# Designing a nanobody against a DUF1801 domain

The target, a DUF1801 domain-containing protein from Pseudomonadota: MTAPGVDALLRSVADGKLRQDCYFLVKLMQNVVGEPARVCGDSVLGFGSRPGRAAGAEGDFRLGFAPRRNEITLYLGGGLEGLETIVARLGKYRAGKACLHLKGLDGINPTVLQQLLVEANARARAG

The starting nanobody: QVQLQESGGGLVQAGGSLRLSCAASGNTEFIYMMGWYRQAPGKEREFVAAIDLLGTTNYADSVKGRFTISRDNAKNTVYLQMNSLKPEDTAVYYCASNRGRYWGQGTQVTVSS

Predicted structure:
């Protein structure tokens, strides 16, 4: 069962296919991190906590994502440095400074996505 | 490109059972979820059941407790075990990947009283 704030954010995603992708991504990140989603700020679903960050602070999480109107923005707490080889195999994405923008998950290899999240979580946890 | 092939439909008496299969082929590495939808004559296509790559299952309330979705170890085939079938389960059943990104051609299930 999803926490009420998390469910409210997910229900707000108008596109049904994107919303279902987001529900799956919640399950995947929870599986990788071992902790449930929480709402960070107004629009980010965050998982885990980072060393040296106050609990609940913006950017506290190790992994997160934000559903947008027609895409999903992935946030990797340790950034993209050192992950380039995995990201290159991910599928269709647009890279930002410390984030990846996806047009949903249909163009994404979910096994590679899982590998990316596992490594990103480990890196964010260590540092 | 993903191709989905359903099988196992047919005619069955109320209270009986059927097992549907859906085999996926093509670029299956992009599939994170497979499931079943159904469409009765004159009605909208409706969700029945789904299973994701983590093994999590979801069911429509109307089939919960009677239908079971499962995944073969081969990872490219899902099954829908349909027990305690009722006439209102009569429909064309469609396999779908990633909640309808790809659809099968459908298989007819007819439950007689």

The target site combines helical residues (Lys17, Gln20, Asp21, Phe24, Lys27, Leu28, Pro110 and Gln114) with a loop running from Leu105 to Asn109. Numbering is sequential along each chain, rather than by an antibody scheme. Every structure and binding effect here is computed, not measured.

Each design edits the template, meaning the best nanobody so far, and is compared with it. Edits are discarded unless they yield a new template.

## 1. E29A and M33S

In the binder's CDR1, Glu29 grazes target Asn109 and Pro110, while Met33 has no steady contact. How do E29A and M33S affect recognition of the target?

Prediction: Recognition suffers badly, and no reliable pose emerges. Such sparse contacts do not explain the loss, though either side chain might help shape the loop.

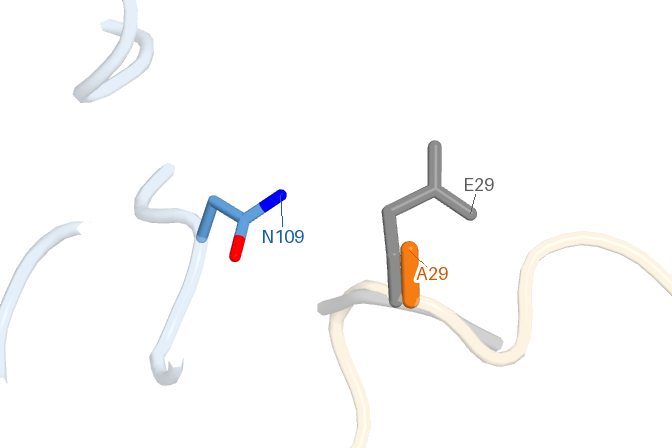
E29A beside target Asn109, with the old side chain gray, the new one orange and the target blue. Here and below, any dashes link polar atoms that lie close in one sampled model; the text follows the consensus of the predictions, so the two can differ.

## 2. Y32G and R101F

Binder Tyr32, in CDR1, hydrogen-bonds to target Asp21 and rests against Phe24, Leu105 and Pro110. Arg101, in CDR3, forms a salt bridge with target Asp106. Where does the design with Y32G and R101F land relative to the template?

Prediction: Far below it, with no dependable placement. Glycine removes a well-connected ring and phenylalanine cannot pair with a carboxylate, so either could contribute.

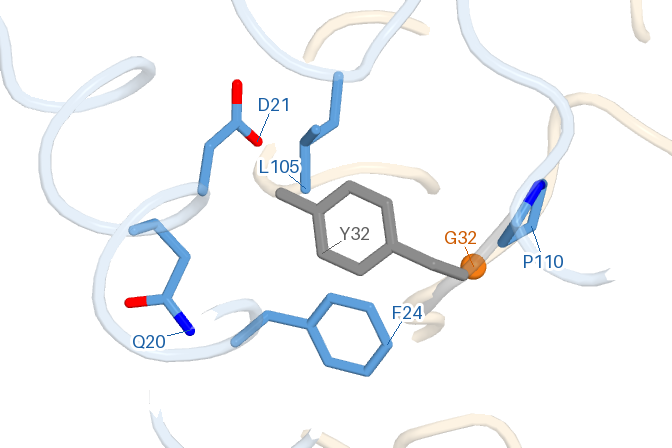
Y32G overlaid on the template's pose, near target Asp21, Phe24, Leu105 and Pro110.

## 3. G100P and R101E

Binder Gly100 brushes target Lys17, and its CDR3 neighbour Arg101 pairs with target Asp106. Which direction does binding move with G100P and R101E?

Prediction: Sharply downward, leaving the pose uncertain. Glutamate may be repelled by the target's aspartate, and proline may forbid a backbone turn that glycine allows.

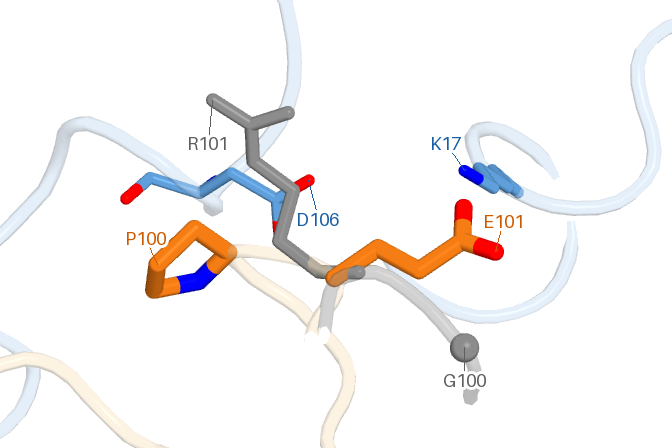
G100P and R101E overlaid on the template's pose, near target Lys17 and Asp106.

## 4. L53I and T56N

In CDR2, binder Leu53 lies against target Phe24 and Pro110, and Thr56 against target Lys27. Would L53I and T56N be expected to raise or lower binding?

Prediction: Raise it, most likely, and this design becomes the template. Ile53 keeps both hydrophobic partners, while Asn56 only skims the lysine. Isoleucine's branching may fit the patch better, but the contacts show no clear gain and neither edit is tested alone.

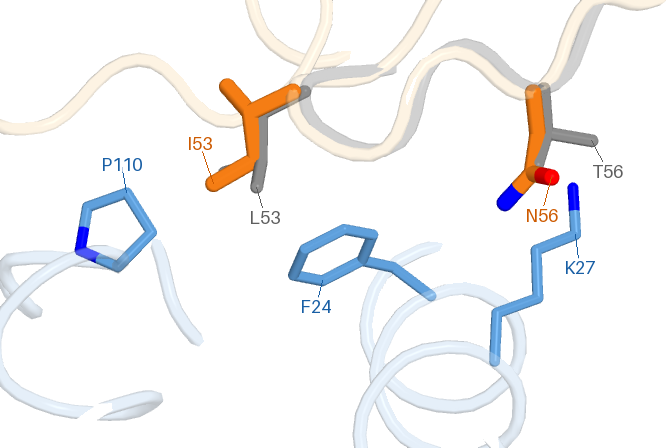
L53I and T56N with target Phe24, Lys27 and Pro110.

## 5. F30L and I53V

Binder Phe30, in CDR1, covers target Gly107, Ile108 and Asn109, and Ile53 meets target Phe24 and Pro110. Is the interaction likely to be reinforced by F30L and I53V?

Prediction: No, it is likely to be severely undermined, and the binder finds no convincing position. Both replacements are hydrophobic but smaller, which suggests that shape and reach matter here.

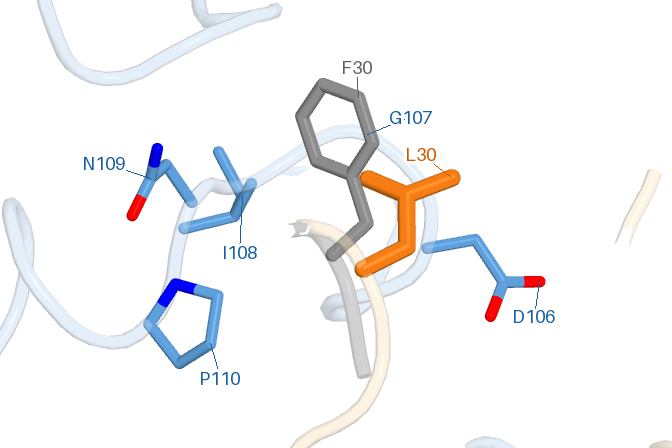
F30L beside the target stretch from Asp106 to Pro110.

## 6. D52R and G100N

Binder Asp52, in CDR2, sits against target Phe24, and Gly100 lightly touches target Lys17. Is binding increased, decreased or unchanged by D52R and G100N?

Prediction: Greatly decreased, with no trustworthy pose. Arginine brings bulk and positive charge near target Lys27, while asparagine may restrict the CDR3 backbone.

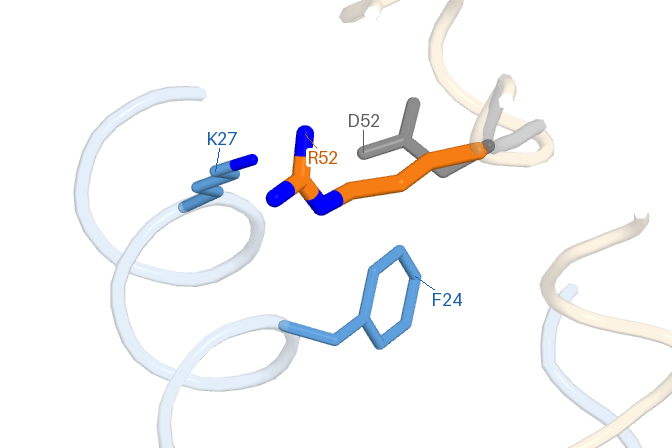
D52R overlaid on the template's pose, near target Phe24 and Lys27.

## 7. D52F and N98Q

Binder Asp52 contacts target Phe24, and Asn98, in CDR3, just reaches target Asp106. What do D52F and N98Q do to recognition?

Prediction: Recognition suffers greatly, and the placement is unresolved. A second ring could in principle stack on the target's phenylalanine, but there may be no room for it. The longer amide at 98 could also be responsible.

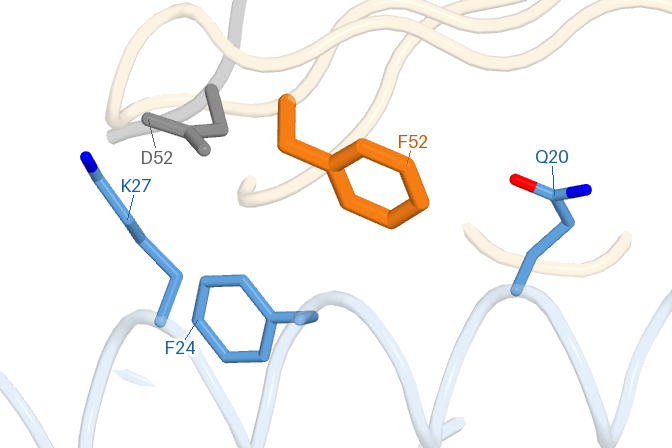
D52F with target Gln20, Phe24 and Lys27.

## 8. R101S

Binder Arg101 lies against target Asp106 and forms a salt bridge with it. Where does the R101S design land relative to the template?

Prediction: Above it, so Ser101 is carried forward in the new template. Serine hydrogen-bonds to target Lys17 and Asp106, and binder Met33 now reaches target Gln20. This lone edit shows that the salt bridge is dispensable in the model. A small hydroxyl can partner both charges, which may suit this spot better than a long cation near a lysine.

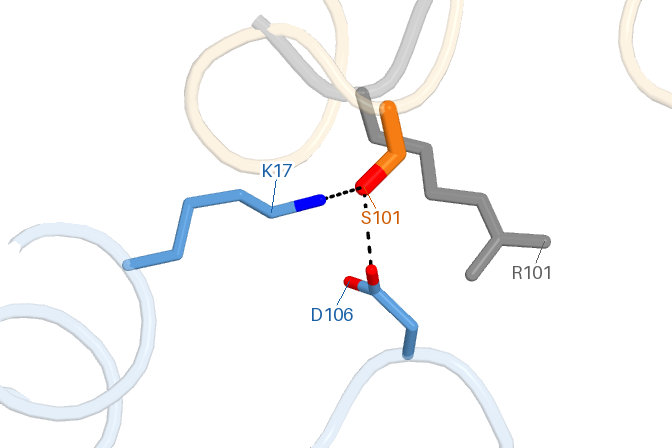
R101S with target Lys17 and Asp106.

## 9. E29R and Y32W

Binder Glu29 grazes target Asn109 and Pro110. Tyr32 hydrogen-bonds to target Asp21 and nestles against Phe24, Leu105 and Pro110. Which way does binding move with E29R and Y32W?

Prediction: Steeply downward. Arg29 remains peripheral, and Trp32 keeps the hydrophobic contacts but loses target Asp21, which pairs with binder Arg99 instead. Binder Met33 leaves target Gln20, and binder Asn98 loses a hydrogen bond it makes to target Asp106 in the template. The larger ring, lacking a hydroxyl, may shift the interface, although the charge reversal could matter too.

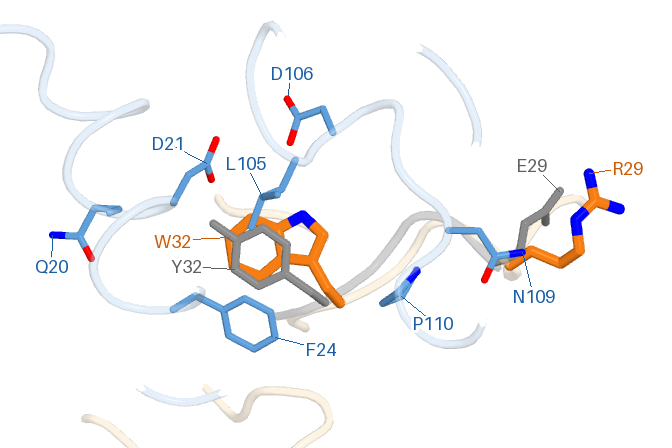
E29R and Y32W with target Asp21, Phe24, Leu105, Asn109 and Pro110.

## 10. E29Q and Y32M

Binder Glu29 sits at the interface's edge by target Asn109, while Tyr32 links target Asp21 to the hydrophobic patch around Phe24. Should E29Q and Y32M raise or lower binding?

Prediction: Lower it considerably, with no settled pose. Methionine offers neither a flat ring nor a hydroxyl, a plausible cause, though the lost charge at 29 cannot be excluded.

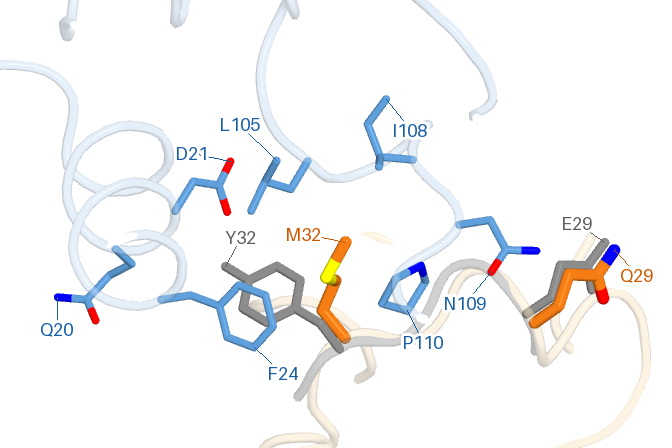
E29Q and Y32M with target Asp21, Phe24, Leu105, Asn109 and Pro110.

## 11. F30M and N56W

Binder Phe30 covers target Gly107 to Asn109, and Asn56 rests against target Lys27. Are F30M and N56W likely to reinforce the interaction?

Prediction: No, they likely undermine it. Met30 and Trp56 keep the same partners, so the contacts give no clear explanation. Flexible methionine may cover the loop less snugly than a ring does.

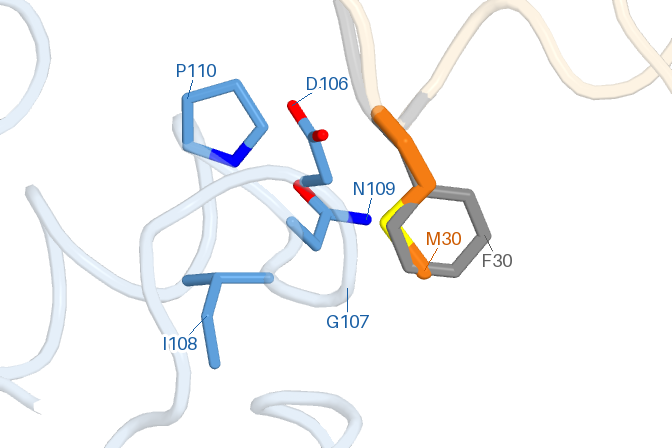
F30M against the target stretch from Asp106 to Pro110.

## 12. F30Y and R99Y

Binder Phe30 lies on target Gly107 to Asn109, and Arg99, in CDR3, touches and hydrogen-bonds to target Gln20. Is binding increased, decreased or unchanged by F30Y and R99Y?

Prediction: Essentially unchanged, and the template stays. Tyr30 covers the same loop. Tyr99 still touches target Gln20 without the hydrogen bond, while binder Met33 loses that partner. Keeping an aromatic ring at 30 seems sufficient, unless the two edits offset each other.

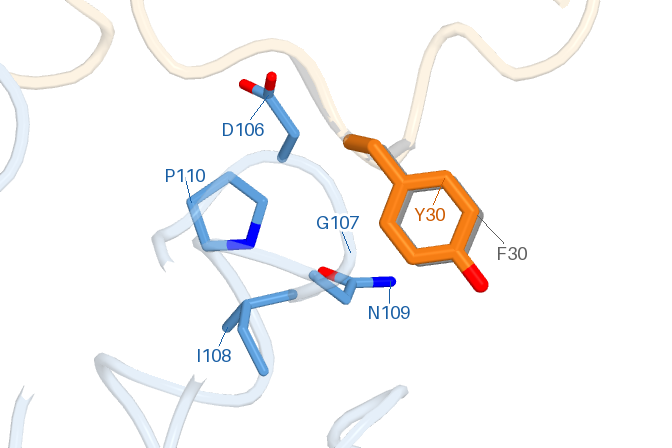
F30Y against the target stretch from Asp106 to Pro110.

## 13. Y32G and S101Y

Binder Tyr32 engages target Asp21, Phe24, Leu105 and Pro110, and Ser101 hydrogen-bonds to target Lys17 and Asp106. How does recognition respond to Y32G and S101Y?

Prediction: It suffers heavily, and no credible pose remains. Glycine probably leaves a gap at 32, and a rigid ring at 101 may be unable to put its hydroxyl where serine's sits.

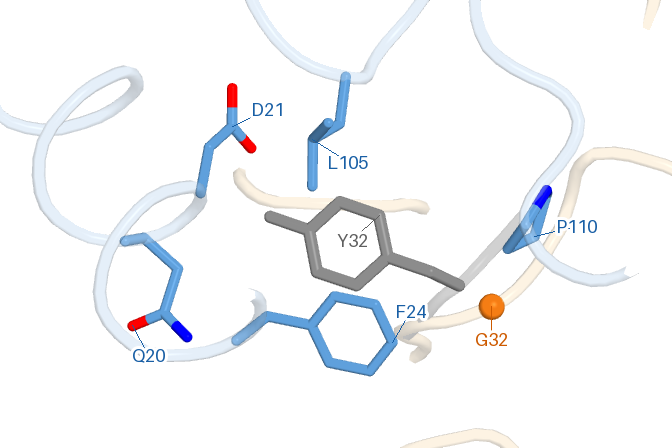
Y32G overlaid on the template's pose, near target Asp21, Phe24, Leu105 and Pro110.

## 14. D52P and I53T

In this template, binder Asp52 touches target Phe24 and forms a salt bridge with Lys27. Ile53 meets target Phe24 and Pro110. Where do D52P and I53T place the design relative to the template?

Prediction: Far below it, without a reliable pose. Proline removes the charge and may distort CDR2, while threonine brings a polar group to a hydrophobic surface.

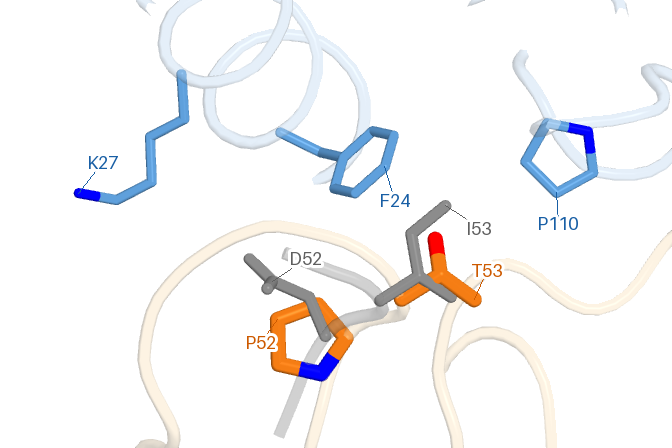
D52P and I53T with target Phe24, Lys27 and Pro110.

## 15. T57I and N58D

In CDR2, binder Thr57 has no lasting target contact, and Asn58 skims target Lys27. Which direction does binding take with T57I and N58D?

Prediction: Upward, and both edits enter the template. Neither new residue steadily touches the target, and binder Met33 loses target Gln20, so direct contacts do not explain the gain. Isoleucine might steady the binder's strand, or aspartate might attract the lysine from a distance.

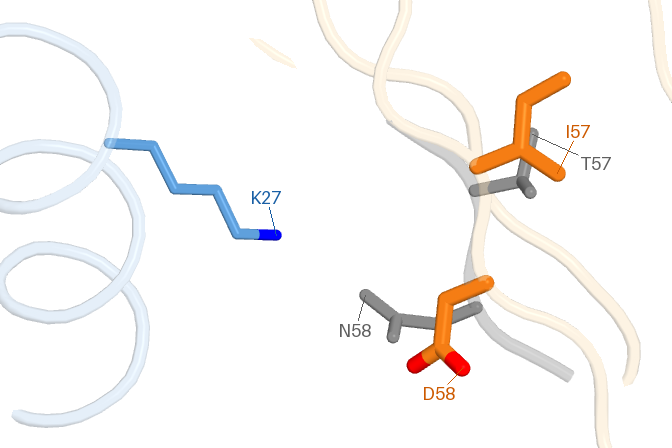
T57I and N58D with target Lys27.

## 16. F30I and D52E

Binder Phe30 covers target Gly107 to Asn109, and Asp52 adjoins target Phe24. Would F30I and D52E be expected to raise or lower binding?

Prediction: Lower it drastically, leaving the placement in doubt. Isoleucine lacks the flat face of a ring. Glutamate preserves the charge, but its extra length may not fit.

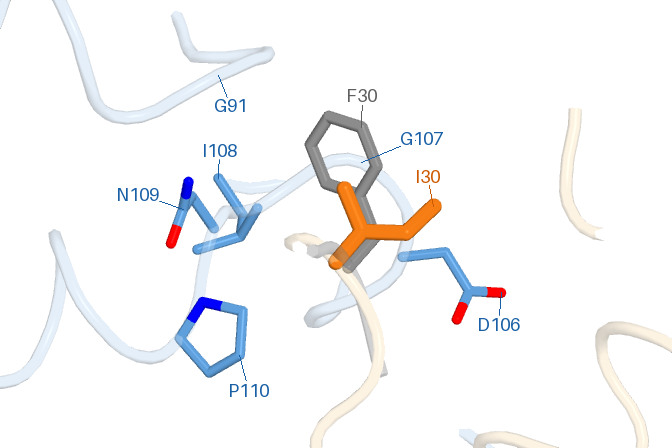
F30I with target Gly91 and the stretch from Asp106 to Pro110.

## 17. I53V and N98S

Binder Ile53 spans target Phe24 and Pro110, and Asn98 hydrogen-bonds to target Asp106. Is the interaction likely to be reinforced by I53V and N98S?

Prediction: No, it is likely to be much weaker. Val53 reaches only target Phe24, and Ser98 has no steady partner, so both seem too short. Target Asp21 gains a backbone hydrogen bond with binder Tyr32 and a salt bridge with binder Arg99, but these apparently do not compensate.

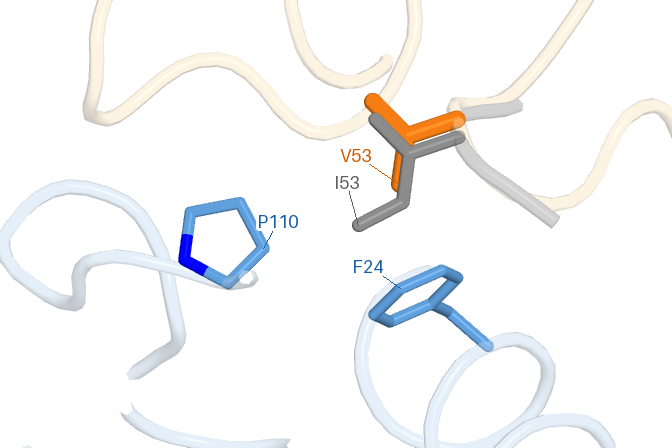
I53V with target Phe24 and Pro110.

## 18. Y32G and I53P

Binder Tyr32 and Ile53 both press on target Phe24 and Pro110, and the tyrosine also reaches target Asp21 and Leu105. Is binding increased, decreased or unchanged by Y32G and I53P?

Prediction: Strongly decreased, with no dependable pose. Together the edits probably strip much of the cover from one hydrophobic patch, and proline may also bend CDR2.

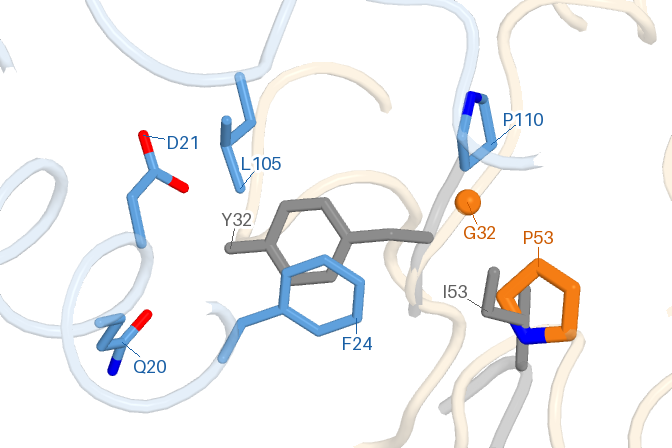
Y32G and I53P overlaid on the template's pose, near target Asp21, Phe24, Leu105 and Pro110.

## 19. F30I and R99S

Binder Phe30 rests on target Gly107 to Asn109, and Arg99 on target Gln20. What effect do F30I and R99S have on recognition?

Prediction: Recognition suffers severely. Ile30 only brushes target Ile108 and Pro110, and binder Asn98 loses its hydrogen bond to target Asp106. Ser99 still touches target Gln20, making the missing ring the likelier cause, though it is not isolated.

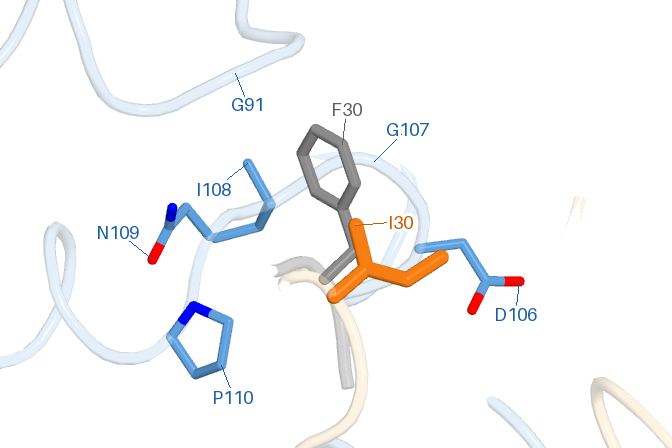
F30I with target Gly91 and the stretch from Asp106 to Pro110.

## The best design

Design 15 is the best overall, carrying L53I, T56N, T57I, N58D and R101S. Its modelled interface is confident, and it is predicted to bind far better than the starting nanobody.

Its sequence: QVQLQESGGGLVQAGGSLRLSCAASGNTEFIYMMGWYRQAPGKEREFVAAIDILGNIDYADSVKGRFTISRDNAKNTVYLQMNSLKPEDTAVYYCASNRGSYWGQGTQVTVSS

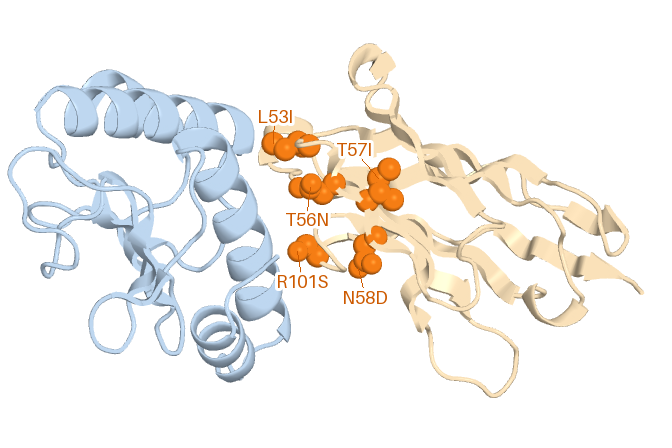
The final complex, with the target pale blue, the binder pale orange and side chains that differ from the start as orange spheres.

## What this target wants

The predictions favor two aromatic anchors in the binder's CDR1. Tyr32 covers target Phe24, Leu105 and Pro110 while hydrogen-bonding to Asp21, and phenylalanine or tyrosine at 30 lies along target Gly107 to Asn109. In CDR2, they favor Ile53 spanning target Phe24 and Pro110, with the short, acidic Asp52 beside it. Binder Leu54, never edited, contacts target Phe24, Lys27 and Leu28, and Asn56 also meets that lysine. The binder's Ile57 and Asp58 are favored as a pair, for unclear reasons.

In CDR3, the predictions favor small polar partners for target Asp106, namely binder Asn98 and Ser101, both hydrogen-bonded to it in the final model. Binder position 99, against target Gln20, appears to accept arginine or tyrosine.

They disfavor nonaromatic residues at binder position 30, replacing Tyr32 or Asp52, and shortening Ile53. Designs that alter the binder's Glu29, Asn98 or Gly100, or put a ring or an acid at 101, also fare poorly. All these warnings come from paired edits, so they are firmest where several different pairings agree.